Our starting design was a nanobody, modelled with its binding loops and part of its framework lying across the strands and a neighbouring loop of a DUF2513 domain-containing protein from an unclassified Mesorhizobium. The structures and binding effects we will discuss were all computed, and it would take experiments to confirm them.

The target: MFAICASNSLCSLCQLCRLQRVFRIRRLRWLRHIQMKRDPDLIRKLLLRFEKTEEIRLSRPDLATDGYSEEQVRLHLDLLEEKGWLDHHIVQMGMTRFDTGYRPTHDGYDFLDSVRDPQIWEKTKQGARKVGALSLDVLSDIAKGIIKKRIADLSGVEVEF

The starting nanobody: QVQLQESGGGLVQAGGSLRLSCAASGNDIRDYVVGWYRQAPGKEREFVAGIYRERTKYADSVKGRFTISRDNAKNTVYLQMNSLKPEDTAVYYCAASDLRTPERYWGQGTQVTVSS

The predicted pose of the binder on its target:
């Protein structure tokens, strides 16, 4: 099926090949731009979903979130898994598998505990914007700092994390 | 730890039907991926069917003939076997794979014999 467009000289004059190439590049750039953006609100929303369920694990369809595409959700689940805040479990049965979904790790729950309070969360986001970084490490460090200061203010005792 | 007890095996003519039951005790069956396996004489144990929540999966050799289902109120998983063939003769085992650990628990098995 490449016979008509297999020759570079013929394909360089083919208007359809040029339009397909331009459209493919625009689509890839658009998808890459959306998928590369980290959204701290989505990170927190995904972790909060585990507090609202009796299920041991949530699958990707269970974690669908209003206002976000499936690709955005998948990207953030990948980030949380890479960070070690979610555990992704697959049960192998013969030549088939069951994707049983995600469960927060100990570290994932520790982060959620830090940002469950909406006031702490808003301050965490403000700090992240000032630093210009939205990595999970930066969000965690800022949230821990806010909690550490709150503890010191309430007790009069400095706490190291 | 979950305990599994299979039942419903027996002797049946080719083309016939049987329903196997896997009754679970000790834990809620909803917390497991449950599967049926079988082992014919002189052969390796092979996957037959599995169920997790609303999802079911089948070995190619049984698709369209076997149906796996779950009754959460009875804490039991079923395998409905239709259009049985002599090559379906085997000991059928129920297995439950834990969602929290890599542990897999097995029943004792039930014999299914399909005669010509």
């Amino acid at each position: 099926m490449f016979a008509i467009c297999a020759s570079n000289s013929l394909c360089s004059l083919c208007q359809l090949c040029r339009l397909q190439r331009v459209f493919r590049i625009r689509r890839l750039r658009w998808l890459r731009h959306i998928q590369m953006k980290r959204d701290p609100d989505l990170i927190r929303k995904l972790l909060l979903r585990f507090e609202k369920t009796e299920e041991i694990r949530l699958s990707r369809p269970d974690l669908a979130t209003d206002g976000y595409s499936e690709e955005q959700v998948r990207l953030h689940l990948d980030l949380l898994e890479e960070k070690g805040w979610l555990d992704h479990h697959i049960v192998q049965m013969g030549m088939t598998r069951f994707d049983t979904g995600y469960r927060p790790t100990h570290d994932g729950y520790d982060f959620l505990d830090s940002v469950r309070d909406p006031q702490i969360w808003e301050k965490t986001k403000q700090g992240a914007r000032k630093v210009g970084a939205l990595s999970l490490d930066v969000l965690s460090d800022i949230a821990k700092g806010i909690i550490k200061k709150r503890i010191a203010d309430l007790s009069g005792v400095e706490v190291e994390f | 730890q979950v305990q599994l007890q299979e039942s419903g095996g027996g002797l049946v003519q080719a083309g016939g039907s049987l329903r196997l039951s896997c009754a679970a005790s000790g834990n809620d069956i909803r917390d497991y991926v449950v599967g049926w396996y079988r082992q014919a004489p002189g052969k390796e144990r092979e996957f037959v069917a599995g169920i997790y929540r609303e999802r079911t999966k089948y070995a190619d050799s049984v698709k369209g003939r076997f149906t796996i289902s779950r009754d959460n109120a009875k804490n039991t998983v079923y395998l409905q076997m239709n259009s049985l063939k002599p090559e379906d003769t085997a000991v059928y085992y129920c297995a439950a794979s834990d969602l929290r650990t890599p542990e897999r628990y097995w029943g004792q098995g039930t014999q299914v014999t399909v005669s010509s």

We will number residues sequentially along each chain, without an antibody scheme. The binder's Val33, Phe47 and Tyr52 covered a largely hydrophobic patch around the target's Val91, Met93 and Phe98. Nearby, binder Leu99 rested against target Ile56 and Thr100, while binder Arg53 formed salt bridges with target Glu55 and Asp62.

The first mutant was Y52D/R100Y. Tyr52, in CDR2, had lain against the target's Phe98 and Thr100, and Arg100, in CDR3, against its Ile56. The predicted effect was negative. Tyr100 still met Ile56, but Asp52 reached only Phe98. Binder Arg53 lost its bridge to target Asp62, although the backbone of binder Asp98 gained a hydrogen bond to target His89. A small, charged side chain probably suited the hydrophobic patch poorly, though either substitution could have been responsible.

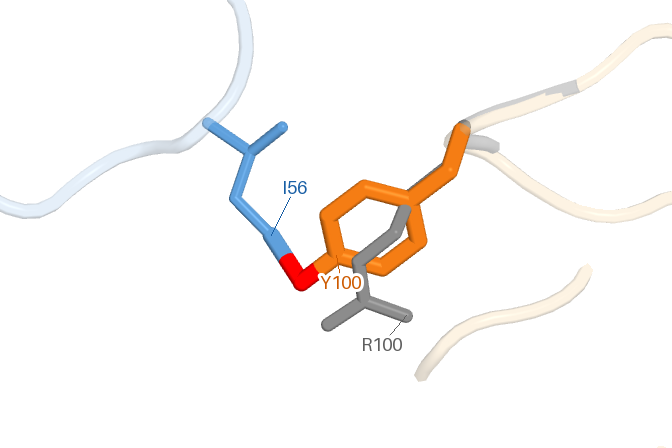
R100Y beside target Ile56, with the old binder laid onto the new pose, the old side chain gray, the new one orange and the target blue. The close-ups each come from a single predicted structure, whose polar contacts are dashed; the text goes by what most predictions agree on, which may be fewer bonds.

Next came R53Y/D98L. Arg53, in CDR2, had paired with target Glu55 and Asp62, whereas Asp98, in CDR3, only grazed target His89. This mutant was expected to reduce affinity. Tyr53 settled against target Ile56, and Leu98 found no lasting partner. CDR2 picked up contacts with target Glu55, Arg57 and Ser59, but binder Asp31 and Leu99 let go of Ile56, and binder Ser97 left target Val91. The new packing may have been a poor exchange for those contacts and the salt bridges.

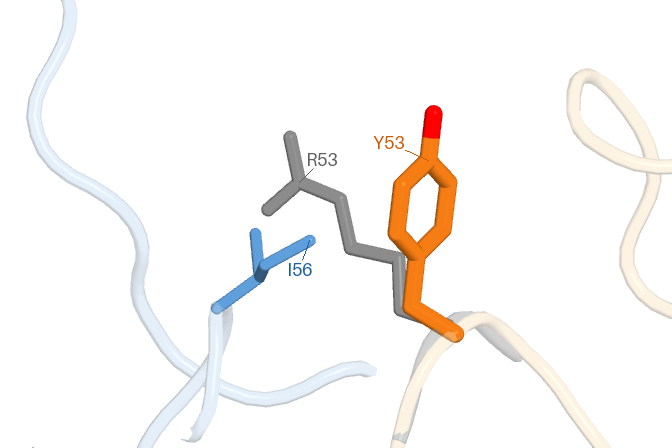
R53Y near target Ile56, with the old binder overlaid on the new pose.

G50N changed a CDR2 glycine that just brushed the target's Met93 and Phe98. The predicted effect was strongly negative, and the complex could not be modelled reliably. Glycine has only a hydrogen for a side chain, so there may have been no room for asparagine.

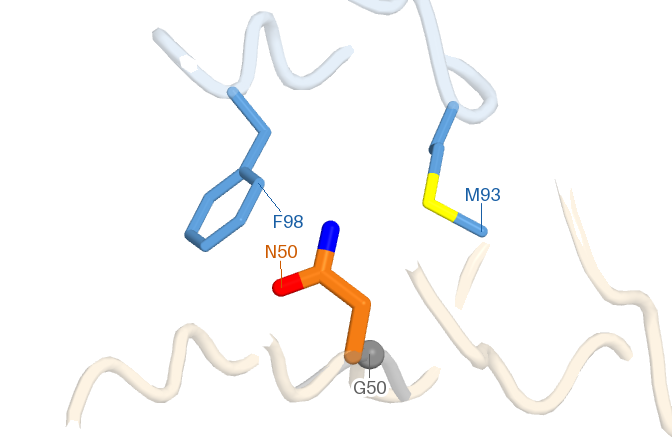
G50N with target Met93 and Phe98.

Still working from the starting design, Y52H replaced the tyrosine that lay on target Phe98 and Thr100. It was expected to enhance affinity, and this became the best design so far. Histidine touched the same residues. Its flat ring presumably preserved the packing, but the contacts did not explain the gain.

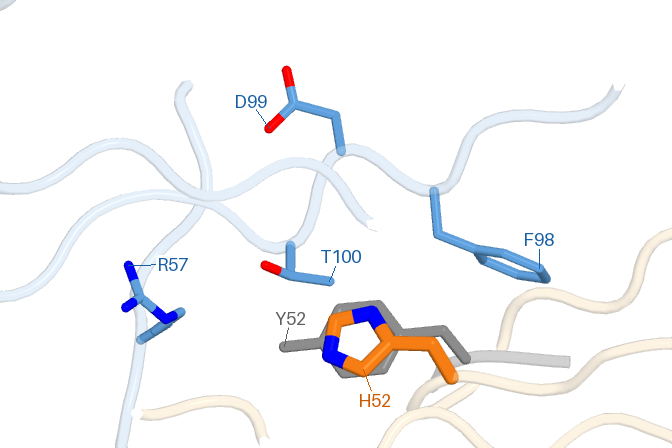
Y52H among target Arg57, Phe98, Asp99 and Thr100.

On that background came R30K/S97D. Arg30, in CDR1, had no consistent contact with the target, and Ser97, in CDR3, leaned on target Val91. The predicted effect was positive, so both substitutions were carried forward with His52. Lys30 also lacked a steady partner, Asp97 stayed on Val91, and binder Leu99 now packed against target Arg57 as well. CDR3 may have seated more snugly, but we cannot credit either substitution alone.

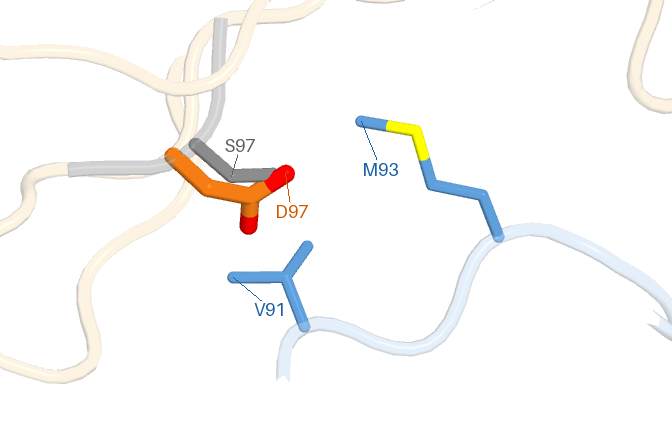
S97D beside target Val91 and Met93.

G50S/R53E altered both the glycine next to target Met93 and Phe98 and the arginine that, in this design, bridged to target Asp62. The pair was expected to reduce affinity sharply, and no dependable binding arrangement emerged. Serine might have crowded the interface, or glutamate might have been repelled by the target's acidic residues, or both.

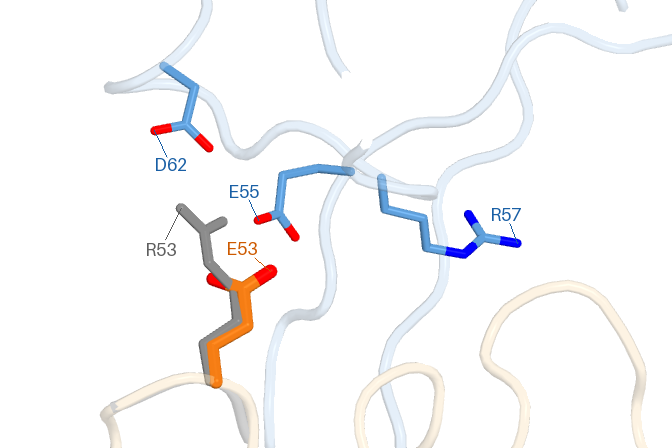
R53E near target Glu55, Arg57 and Asp62, with the mutant laid onto the earlier pose.

With G50W, the binder's glycine and its faint contact with target Met93 and Phe98 gave way to tryptophan. The predicted effect was large and negative, leaving the nanobody's placement uncertain. An aromatic ring can pack well against methionine and phenylalanine, but it needs space, which this position apparently lacked.

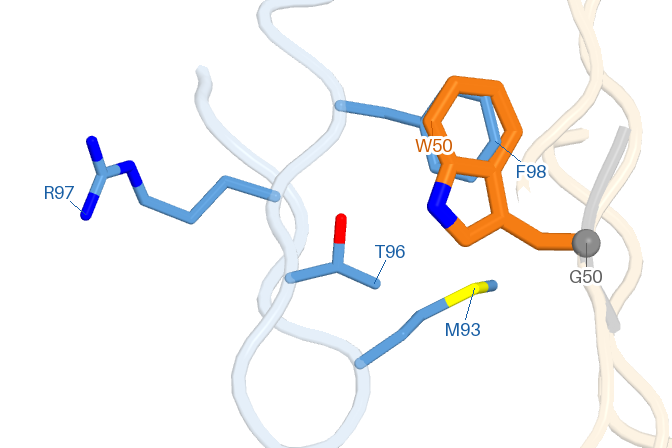
G50W superimposed on the earlier pose, with target Met93, Thr96, Arg97 and Phe98.

G50K put a flexible, charged lysine at the same spot beside target Met93 and Phe98. This too was expected to reduce affinity greatly, and it gave no trustworthy model of the complex. Amide, aromatic and basic side chains had now fared alike, which suggested that the trouble was size.

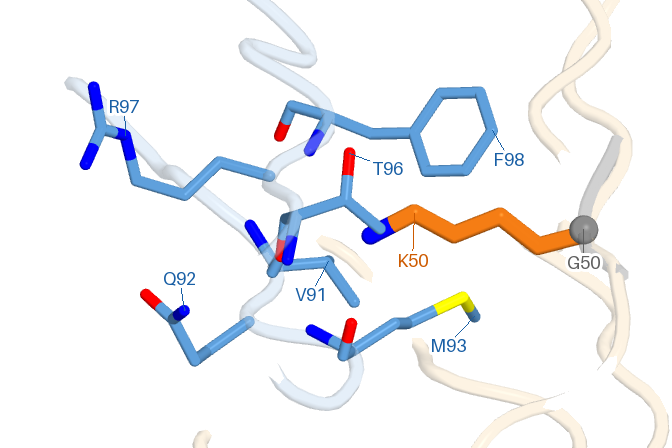
G50K superimposed on the earlier pose, with target Val91, Gln92, Met93, Thr96, Arg97 and Phe98.

Over in CDR1, V33I lengthened a valine that nestled against the target's Val91, Met93 and Phe98. Relative to the best design so far, the predicted effect was negative. Isoleucine kept those partners and even reached target Thr100. Touching more need not mean fitting better, and the extra carbon may have strained a space that valine already filled.

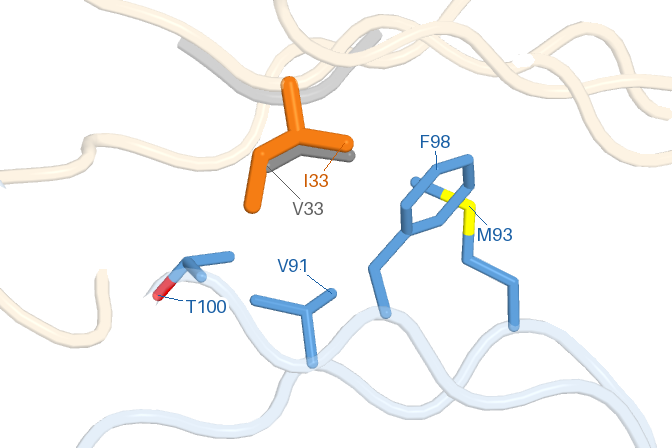
V33I against target Val91, Met93, Phe98 and Thr100.

L99S/R104L changed two CDR3 residues. Leu99 had packed against target Ile56, Arg57 and Thr100, its backbone hydrogen-bonded to Arg57, while Arg104 had bonded to the backbone of target Gln92. Together the substitutions were expected to reduce affinity. Ser99 kept the backbone bond, added another hydrogen bond to Arg57 and touched target His89, but gave up Ile56 and Thr100. Leu104 merely skimmed target Met93.

Elsewhere, binder Arg100 left Ile56, binder Asp97 bonded to His89, and target Glu55 gained both a bridge to binder Arg53 and a like-charged neighbour in binder Asp31. The new polar contacts probably could not repay the lost packing and the lost Gln92 bond.

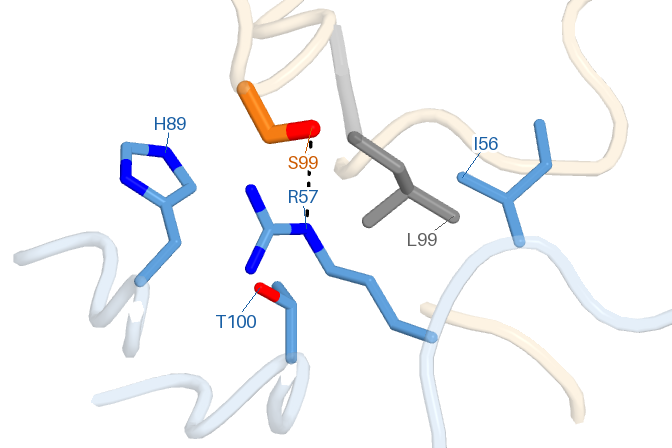
L99S with target Ile56, Arg57, His89 and Thr100.

K57T/L99V involved that same leucine, on target Ile56, Arg57 and Thr100, and a CDR2 lysine that lay along target Phe98 and hydrogen-bonded to the backbone of target Arg97. Here the predicted effect was strongly negative. Thr57 retained Phe98 but bonded to target Thr96 instead, and Val99 stopped packing against Arg57 while keeping its backbone bond. Binder Arg55 took up a bond to the Arg97 backbone, and binder Phe47 reached target Gly94. Shorter side chains may have loosened both areas, although these modest changes hardly explained so large a drop.

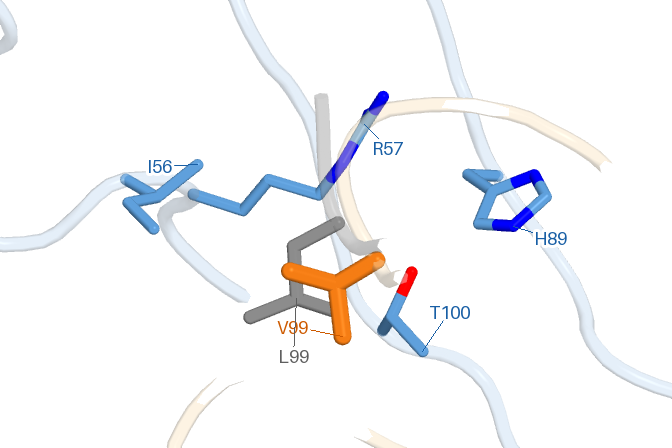
L99V with target Ile56, Arg57, His89 and Thr100.

D97N removed the charge from the binder's aspartate on target Val91. It was expected to leave affinity about the same, and Asp97 was retained. Asparagine made the same contact, suggesting that a negative charge mattered little here.

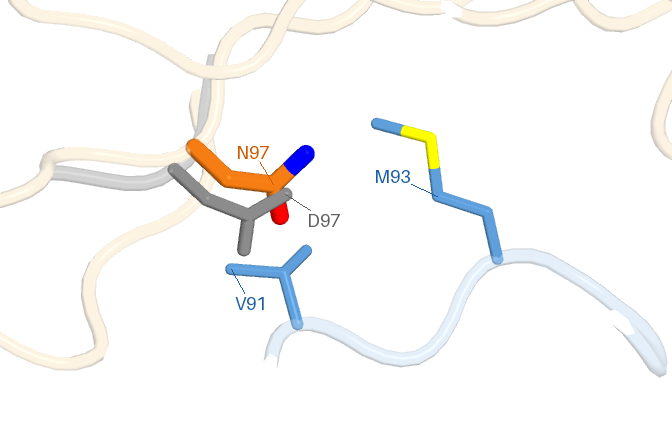
D97N next to target Val91 and Met93.

In K57R/D98Y, the residues replaced were the lysine engaging target Arg97 and Phe98 and the aspartate at the fringe of target His89. The predicted effect was roughly neutral, and neither substitution was kept. The binder's new arginine lost the bond to the Arg97 backbone but lay against target Thr96 and Phe98. Tyr98 scarcely reached target Ile56 and His89, and binder Phe47 gained target Gly94. Packing by a long side chain at position 57 may have offset the missing bond.

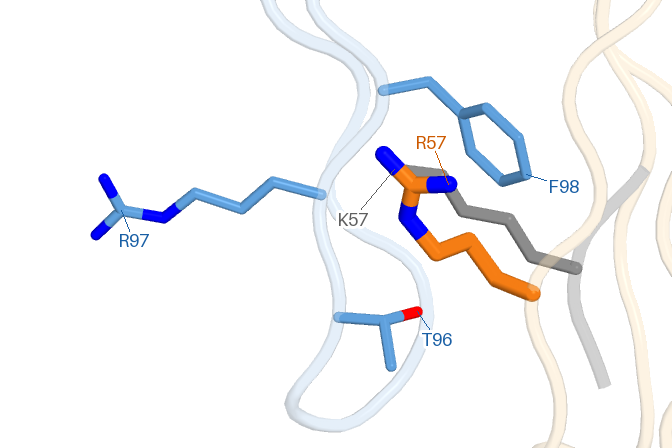
K57R alongside target Thr96, Arg97 and Phe98.

D97E extended the binder's acidic side chain on target Val91 by one carbon. Predicted affinity was essentially unchanged, so the best design so far stood. Glu97 held on to Val91 and hydrogen-bonded to target His89, which binder Pro102 now packed against too. A surface hydrogen bond competes with water, which may be why this one brought no clear benefit.

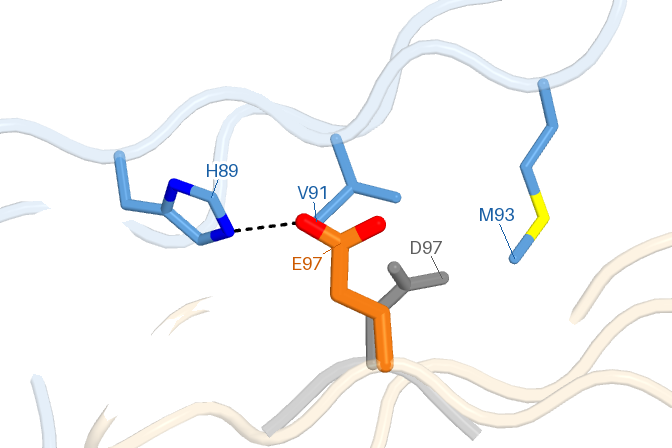
D97E with target His89, Val91 and Met93.

H52Y/P102K returned tyrosine to the position on target Phe98 and Thr100, and replaced a CDR3 proline that only lightly touched target His89. This mutant was expected to enhance affinity and became the best design so far. Tyr52 kept the same partners, while Lys102 packed against target Asp87 and His89 and formed a salt bridge with Asp87. Binder Phe47 also met target Gly94. The new charge pair was a plausible reason, since histidine had earlier been preferred at position 52, but P102K was never tested alone.

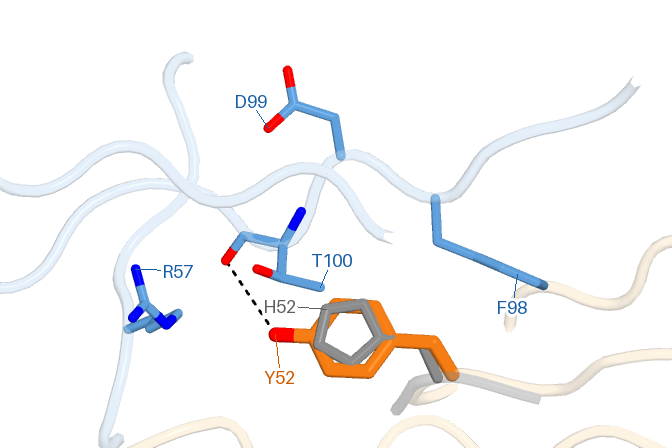
H52Y among target Arg57, Phe98, Asp99 and Thr100.

That mutant was the best design overall. With position 52 back to tyrosine, it differed from the start by R30K/S97D/P102K. The predicted effect relative to the start was strongly positive, and the interface was modelled with confidence.

The final nanobody: QVQLQESGGGLVQAGGSLRLSCAASGNDIKDYVVGWYRQAPGKEREFVAGIYRERTKYADSVKGRFTISRDNAKNTVYLQMNSLKPEDTAVYYCAADDLRTKERYWGQGTQVTVSS

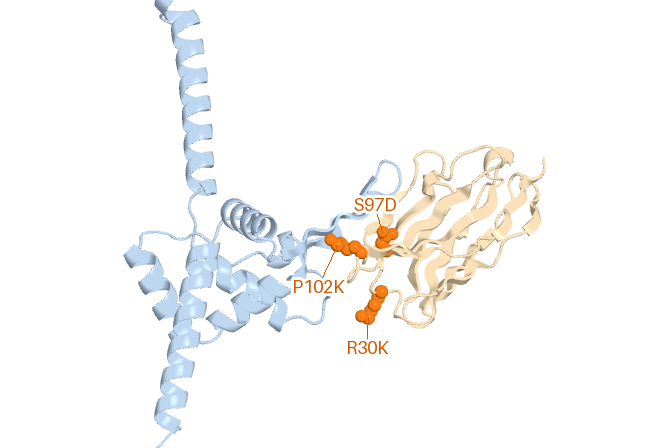
The final complex, with the target pale blue, the binder pale orange and the side chains that differ from the start shown as orange spheres.

So what did this target want from a binder? The predictions favored close hydrophobic packing around its Val91, Met93 and Phe98, supplied by the binder's compact Val33, Phe47 and a ring at position 52, with glycine at 50. They favored leucine at binder position 99, against target Ile56, Arg57 and Thr100. Around that core, the preferred design used long, basic side chains: Arg53 for target Glu55 and Asp62, Lys102 for target Asp87, and Arg55, Lys57 and Arg104 for the target's backbone. Binder position 97 accepted aspartate, asparagine or glutamate about equally.

Above all, the predictions argued against adding a side chain at binder position 50, and they also disfavored extra bulk at 33. Less certainly, because those substitutions came in pairs, they argued against placing an acid at 52, giving up Arg53 or Arg104, and shortening the side chains at 57 and 99.